Mutations at the interface between a nanobody and a WD repeat protein

The target is the WD repeat-containing protein 90-like from Xenia sp. Carnegie-2017, possibly a single domain of it: MADVVMYCGYGLRKLIQFYSLSQRKVFRTILLTQWASCLEISPKGHLIAVGTKDRLVKVIDYDKGSFQDFDMHCDSISHVTFSPTGDKLFSVGFSDVALWKVLI

The starting binder is a nanobody of 120 residues: DVQLVESGGGLVQAGGSLGLSCAASGTISDINTMGWYRQAPGKQREMVATSNSDGFAQYADSAKGRFTISRDNAKNTVYLQMNSLKPEDTAVYYCNYLKLNDDGDVDQYWGQGTQVTVSS

Predicted structure:
Amino acid sequence: MADVVMYCGYGLRKLIQFYSLSQRKVFRTILLTQWASCLEISPKGHLIAVGTKDRLVKVIDYDKGSFQDFDMHCDSISHVTFSPTGDKLFSVGFSDVALWKVLI
Amino acid sequence: DVQLVESGGGLVQAGGSLGLSCAASGTISDINTMGWYRQAPGKQREMVATSNSDGFAQYADSAKGRFTISRDNAKNTVYLQMNSLKPEDTAVYYCNYLKLNDDGDVDQYWGQGTQVTVSS
């Protein structure tokens, strides 16, 4: 998947779009049920982490389609970030912080 | 404005197979996601598998290797082939449709659910 640039849909949108620089087009759109508030691409793989306004954090393997949901936050998610090795995810809600083991 | 008709549930022995079908009608969008969720008694509804209109499929870890989602875009129909069924797969399976509207919002529609029971 060469020359892929990934976009969070503009701030308050319920989608993630993947753009190919070589093809000059969006080639994949992942719909969400809640507004995406933050995202980060894994440093080591084909994973994207998405925080939402409805307390859910989702990690998606955008090649294989595996995913892992993290739903213990009490409030909207303001920030997500992978550890440098990509095996852990830090998620920050407005009122709490969590550390998750990435299992996919 | 999207209606979903599910079929294919039932009772099957552990190790068996079952196929689910869901046809969507009404105001269909070009960009959409169809899929299957399930809810066992006393548990929250969980995503099993989804199929995007662009061909991307997602699977829960519990479904990978055993379940296959496919779709027929001409019929607006999604299928879930479930193999190597286990008693823990027993649940009501719900068809789900995510519709991308012209204004950029996403509407969600649910089917009535179909019972899958896996006996040991």
């Amino acid at each position: 998947m060469a020359d892929v640039v990934m976009y969070c849909g503009y701030g308050l949108r319920k989608l993630i779009q993947f753009y190919s620089l070589s093809q000059r087009k969006v080639f994949r759109t992942i719909l969400l049920t809640q507004w995406a508030s933050c995202l980060e691409i894994s440093p080591k793989g084909h994973l994207i982490a998405v925080g939402t306004k409805d307390r859910l954090v989702k990690v998606i393997d955008y090649d294989k389609g595996s995913f892992q949901d993290f739903d213990m936050h009490c409030d909207s998610i303001s920030h997500v970030t992978f550890s440098p090795t990509g095996d852990k995810l830090f998620s920050v809600g407005f009122s709490d912080v969590a550390l998750w083991k990435v299992l996919i | 404005d999207v209606q979903l008709v599910e079929s294919g549930g039932g009772l099957v022995q552990a190790g068996g197979s079952l196929g689910l079908s869901c046809a969507a009608s009404g105001t269909i969008s070009d960009i959409n996601t169809m899929g299957w969720y399930r809810q066992a008694p006393g548990k929250q509804r969980e995503m099993v598998a989804t199929s995007n209109s662009d061909g991307f499929a997602q699977y829960a870890d519990s479904a990978k290797g055993r379940f296959t989602i496919s779709r027929d875009n001409a019929k607006n129909t999604v299928y879930l082939q479930m193999n190597s069924l286990k008693p823990e797969d027993t649940a009501v399976y719900y068809c789900n449709y995510l519709k991308l509207n012209d204004d950029g919002d996403v509407d969600q529609y649910w089917g009535q659910g179909t019972q899958v029971t896996v006996s040991s």

The site consists mainly of target strands, including Arg28 to Leu31 and Gly65 to Phe67, with loops supplying Arg13, Lys14, Thr33 and Tyr62. It offers hydrophobic side chains, accessible backbone and positive charges. Numbering is sequential along each chain and follows no antibody scheme, and mutated residues always belong to the binder. All structures here are computer models, and all effects on binding are predicted from them rather than measured. Each design is compared with the working design, the best so far.

The first design has methionine in place of Leu98, a CDR3 residue that rests on target Leu31 and Thr33. This is expected to enhance affinity, and it becomes the working design. Met98 packs only on Leu31, but binder Gly104 gains a backbone hydrogen bond with target Lys14. The flexible side chain may let the loop settle better.

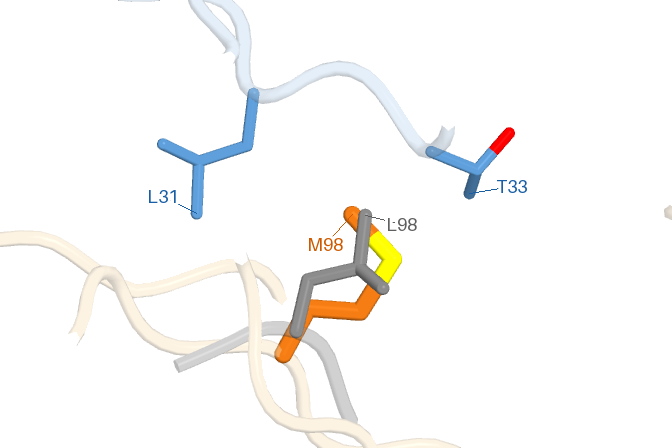
Methionine in place of Leu98 near target Leu31 and Thr33, with the old side chain gray, the new one orange and target residues blue. Throughout, dashed lines are the polar contacts of just the one model drawn; the discussion ignores those that don't recur across predictions.

The next has phenylalanine in place of CDR2 Asp54, which touches target Arg28 and bonds to the Thr29 backbone, with alanine and glycine in place of Gly104 and Asp105, both partners of target Lys14. The combination is expected to reduce affinity greatly. No reliable pose emerges, perhaps because two acids leave a basic surface, one giving up a salt bridge.

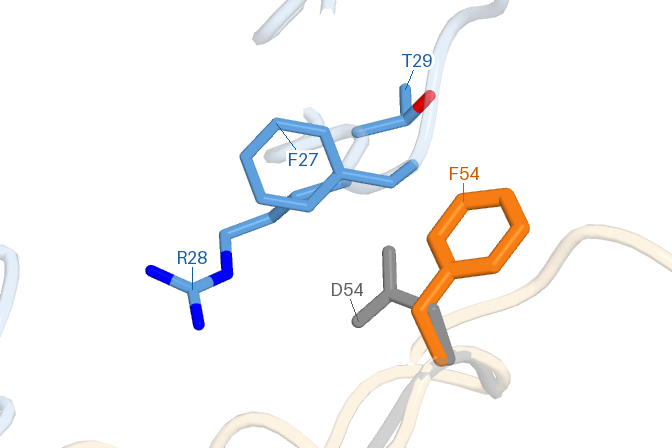
Phenylalanine in place of Asp54, overlaid on the earlier pose near target Arg28 and Thr29.

Another design puts tryptophan and alanine in place of Gln58 and Tyr59, CDR2 residues that meet target Gly65, and aspartate in place of Gly104, the backbone partner of target Lys14. A large reduction in affinity is expected. The complex cannot be modelled confidently, so the cause is unclear.

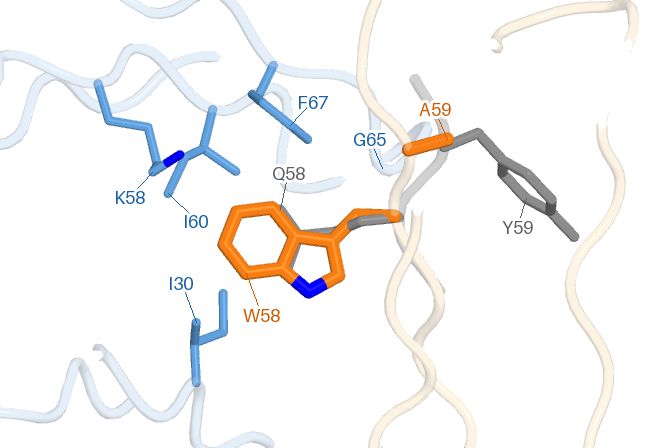
Tryptophan and alanine in place of Gln58 and Tyr59, near target Ile60, Gly65 and Phe67.

Glutamine in place of CDR2 Asn52, which bonds to the backbone of target Thr29, is paired with leucine in place of Gln58, which lies on target Gly65. Together they are expected to enhance affinity, and both are kept. Gln52 packs on target Ile30, Leu58 stays on Gly65, and binder Asp54 trades its Thr29 bond for a salt bridge with Arg28. Better hydrophobic packing and charge pairing may both contribute.

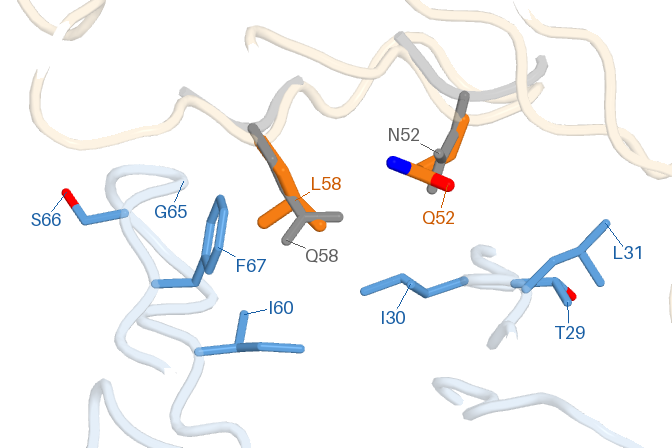
Glutamine and leucine in place of Asn52 and Gln58, near target Thr29, Ile30 and Gly65.

Phenylalanine in place of Asp54, now paired with target Arg28, is next combined with proline in place of Leu58, against target Gly65. Affinity is expected to fall steeply. No dependable pose is found; phenylalanine cannot form the salt bridge, and proline may distort the strand.

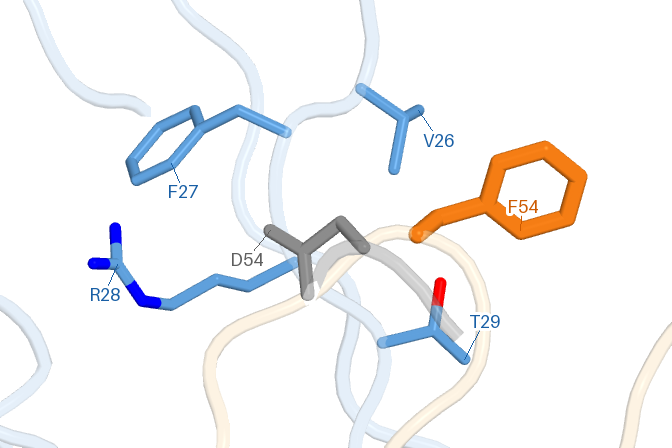
Phenylalanine in place of Asp54, near target Phe27, Arg28 and Thr29.

Leucine then returns in place of Met98, on target Leu31, with glutamate in place of CDR3 Gln108, which grazes target Thr33. The pair is expected to reduce affinity. Leu98 reaches target Leu31, Leu32 and Thr33, and Glu108 forms a salt bridge with target Lys14, but Gly104 loses its bond to that lysine. The added contacts may come at the expense of the loop's fit.

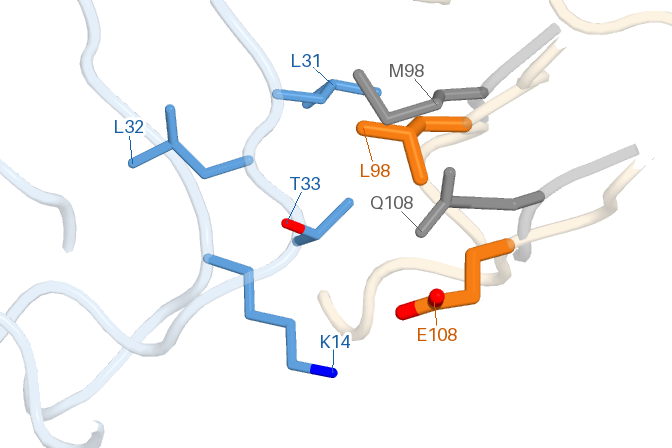
Leucine and glutamate in place of Met98 and Gln108, near target Lys14, Leu31 and Thr33.

The following design has asparagine in place of Leu58, on target Gly65, and aspartate in place of Gly104, bonded to target Lys14. These mutations are expected to reduce affinity severely. Without a trustworthy pose, the loss of a hydrophobic side chain at 58 is only one candidate explanation.

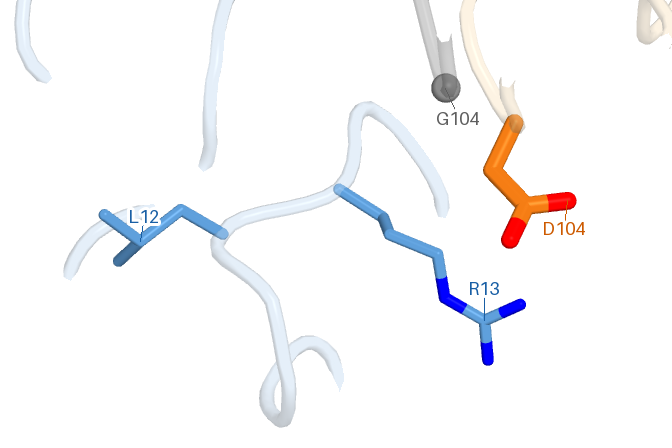
Aspartate in place of Gly104, near target Leu12 and Arg13.

In CDR3, phenylalanine in place of Leu100, which packs on target Arg13 and Leu31, accompanies glutamate in place of Asp103, which brushes target Leu12 and Trp35. Much weaker binding is expected. The model yields no convincing complex, possibly because the larger side chains crowd the loop.

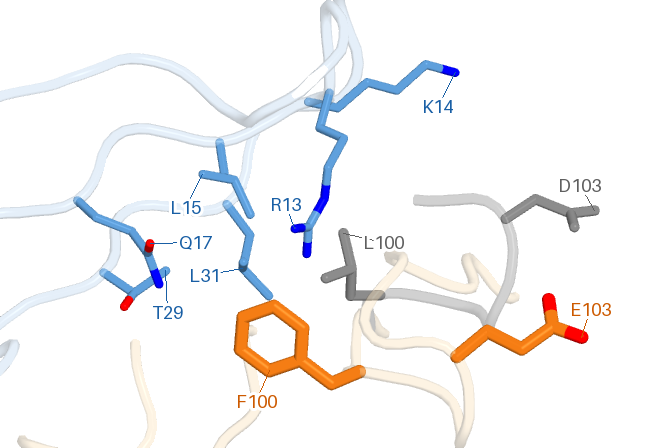
Phenylalanine and glutamate in place of Leu100 and Asp103, near target Arg13, Leu15 and Leu31.

Tyrosine in place of Gly104, the backbone partner of target Lys14, is tried alone. It is expected to reduce affinity. The ring packs on target Arg13, but the backbone bond disappears, as does the contact of binder Leu100 with Arg13. A bulky residue probably reshapes the turn.

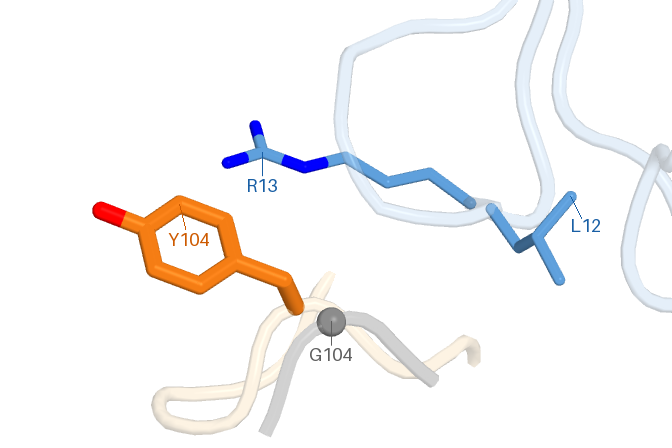
Tyrosine in place of Gly104, near target Leu12 and Arg13.

A further CDR2 design has leucine in place of Phe56, which covers target Arg28, Ile30, Tyr62 and Gly65, histidine in place of Ala57, which skims Gly65, and isoleucine in place of Tyr59, backbone-bonded to Gly65. Enhanced affinity is expected, and all three enter the working design. Leu56 keeps the ring's partners except Gly65, His57 remains peripheral, and Ile59 extends its backbone pairing to target Phe67. Binder Gln52 also bonds to the Thr29 backbone. Closer strand pairing is a plausible reason, though no single mutation can be credited.

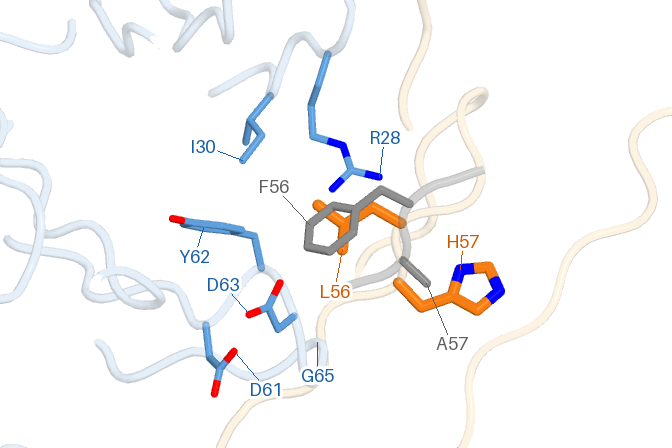
Leucine and histidine in place of Phe56 and Ala57, near target Arg28, Ile30, Tyr62 and Gly65.

Leucine and glutamate in place of His57 and CDR3 Lys99, which only graze target Gly65 and Leu31 respectively, come with aspartate in place of Gly104, now bonded through backbone to target Arg13. Affinity is expected to stay about the same, and the mutations are not retained. Leu57 and Glu99 remain marginal, while Asp104 forms a salt bridge with Arg13, perhaps offsetting the lost bond. Aspartate at 104 can therefore be accommodated in this setting.

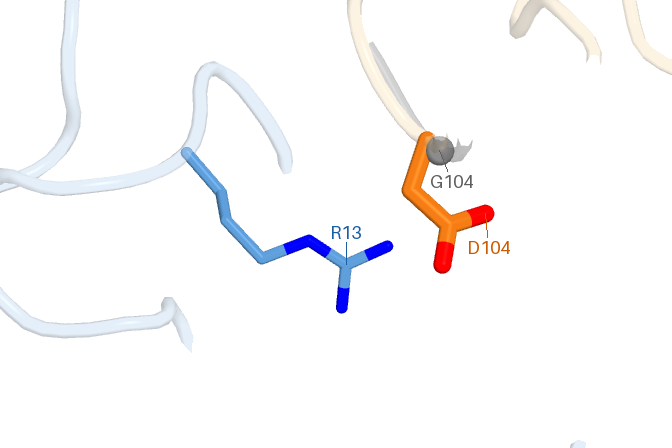
Aspartate in place of Gly104, beside target Arg13.

Threonine in place of CDR1 Asn32, barely touching target Leu31, is joined by phenylalanine in place of Leu100, now loosely against target Arg13, Leu15 and Leu31. This is expected to reduce affinity sharply. Phe100 packs on Leu15 and Thr32 stays marginal, while binder Ile31 loses target Thr29. The ring may displace the neighbouring loop, although the contacts hardly explain so large a loss.

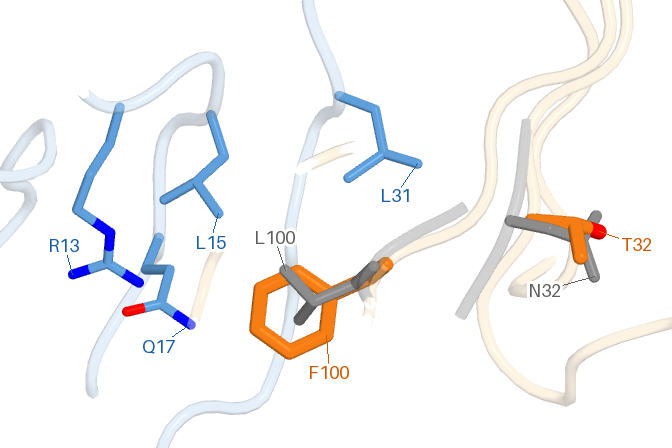
Threonine and phenylalanine in place of Asn32 and Leu100, near target Arg13, Leu15 and Leu31.

Serine in place of Asp54, the salt-bridge partner of target Arg28, is another single mutation. It is expected to reduce affinity greatly. Ser54 scarcely reaches the arginine, binder Gln52 loses its Thr29 bond, and binder Leu56 leaves target Ile30 and Tyr62. The aspartate seems to anchor the surrounding loop.

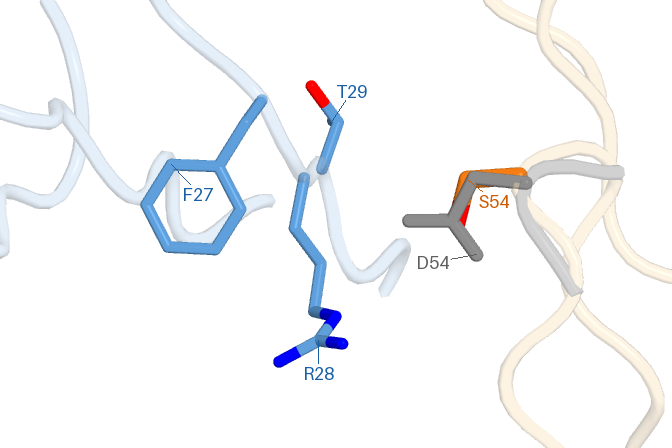
Serine in place of Asp54, near target Arg28 and Thr29.

Next come phenylalanine in place of Gln52, which meets target Thr29 and Ile30, glutamine in place of Leu56, on target Arg28, Ile30 and Tyr62, and methionine in place of Ile59, paired with target Gly65 and Phe67. The expected reduction in affinity is large. Phe52 packs on Ile30 and Tyr62 but lacks the Thr29 bond, Gln56 retains only Arg28, and Met59 and binder Asp61 both lose backbone pairing with Phe67. Polar and hydrophobic groups appear to be misplaced.

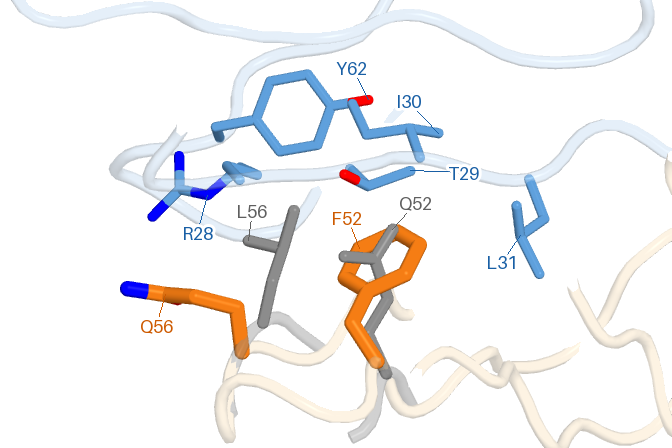
Phenylalanine and glutamine in place of Gln52 and Leu56, near target Arg28, Ile30 and Tyr62.

Valine in place of CDR1 Ile31, on target Thr29, is tested with tyrosine in place of Gln52, which bonds to Thr29 and packs on target Ile30. Reduced affinity is expected. Both packing contacts survive but the hydrogen bond does not, suggesting that a ring cannot do the work of the amide.

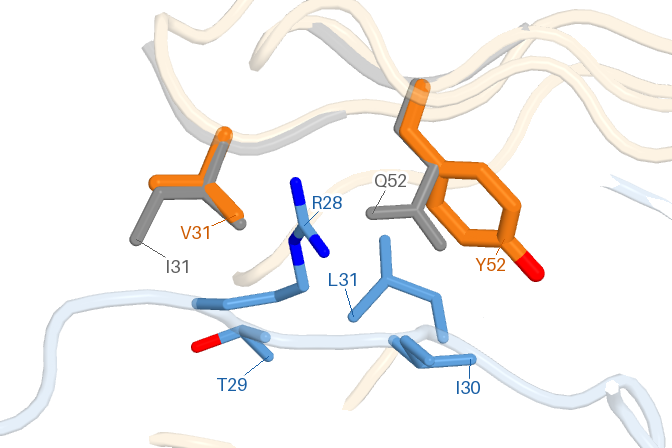
Valine and tyrosine in place of Ile31 and Gln52, near target Thr29 and Ile30.

Glutamate in place of Asp54, the partner of target Arg28, is combined with tyrosine in place of Ile59, paired with target Gly65 and Phe67, and glutamate in place of Met98, now spanning target Leu31 to Thr33. The set is expected to reduce affinity heavily. Glu54 bonds to target Thr29 instead of Arg28, Tyr59 loses Phe67, and Glu98 hardly touches the target. The acid at 54 may be too long, and the one at 98 ill suited to a largely hydrophobic patch.

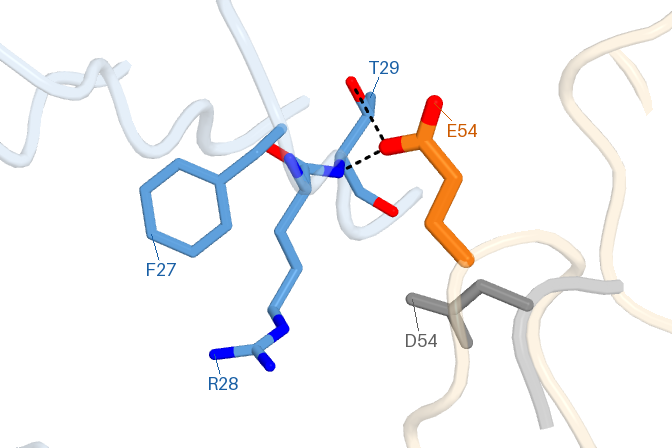
Glutamate in place of Asp54, near target Arg28 and Thr29.

The best design overall carries Gln52, Leu56, His57, Leu58, Ile59 and Met98. It has a confidently modelled interface and is expected to bind far better than the starting nanobody: DVQLVESGGGLVQAGGSLGLSCAASGTISDINTMGWYRQAPGKQREMVATSQSDGLHLIADSAKGRFTISRDNAKNTVYLQMNSLKPEDTAVYYCNYMKLNDDGDVDQYWGQGTQVTVSS

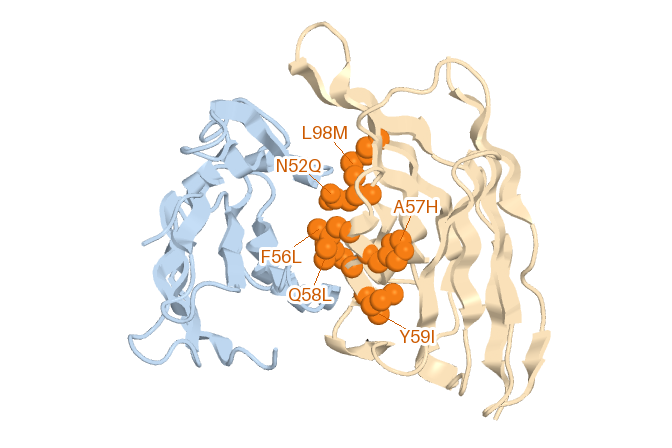
The final complex, with the target pale blue, the binder pale orange and side chains that differ from the start as orange spheres.

For this target, the predictions favor an interface carried by CDR2 and supported by CDR3. Aspartate at binder position 54, facing target Arg28, and methionine at 98, over target Leu31 to Thr33, are each supported by a single mutation. Combined mutations suggest glutamine at 52 to bond with the Thr29 backbone, leucines at 56 and 58 to cover the hydrophobic surface formed by target Ile30, Ile60, Tyr62 and Phe67, and isoleucine at 59, whose backbone pairs with target Gly65 and Phe67. Positions 57 and 99 appear tolerant, and 104 accepts glycine or, in one setting, aspartate. The predictions count against replacing Asp54 and against tyrosine at 104 and, less directly, against aromatic rings at 52 and 100 and polar side chains at 56, 58 and 98.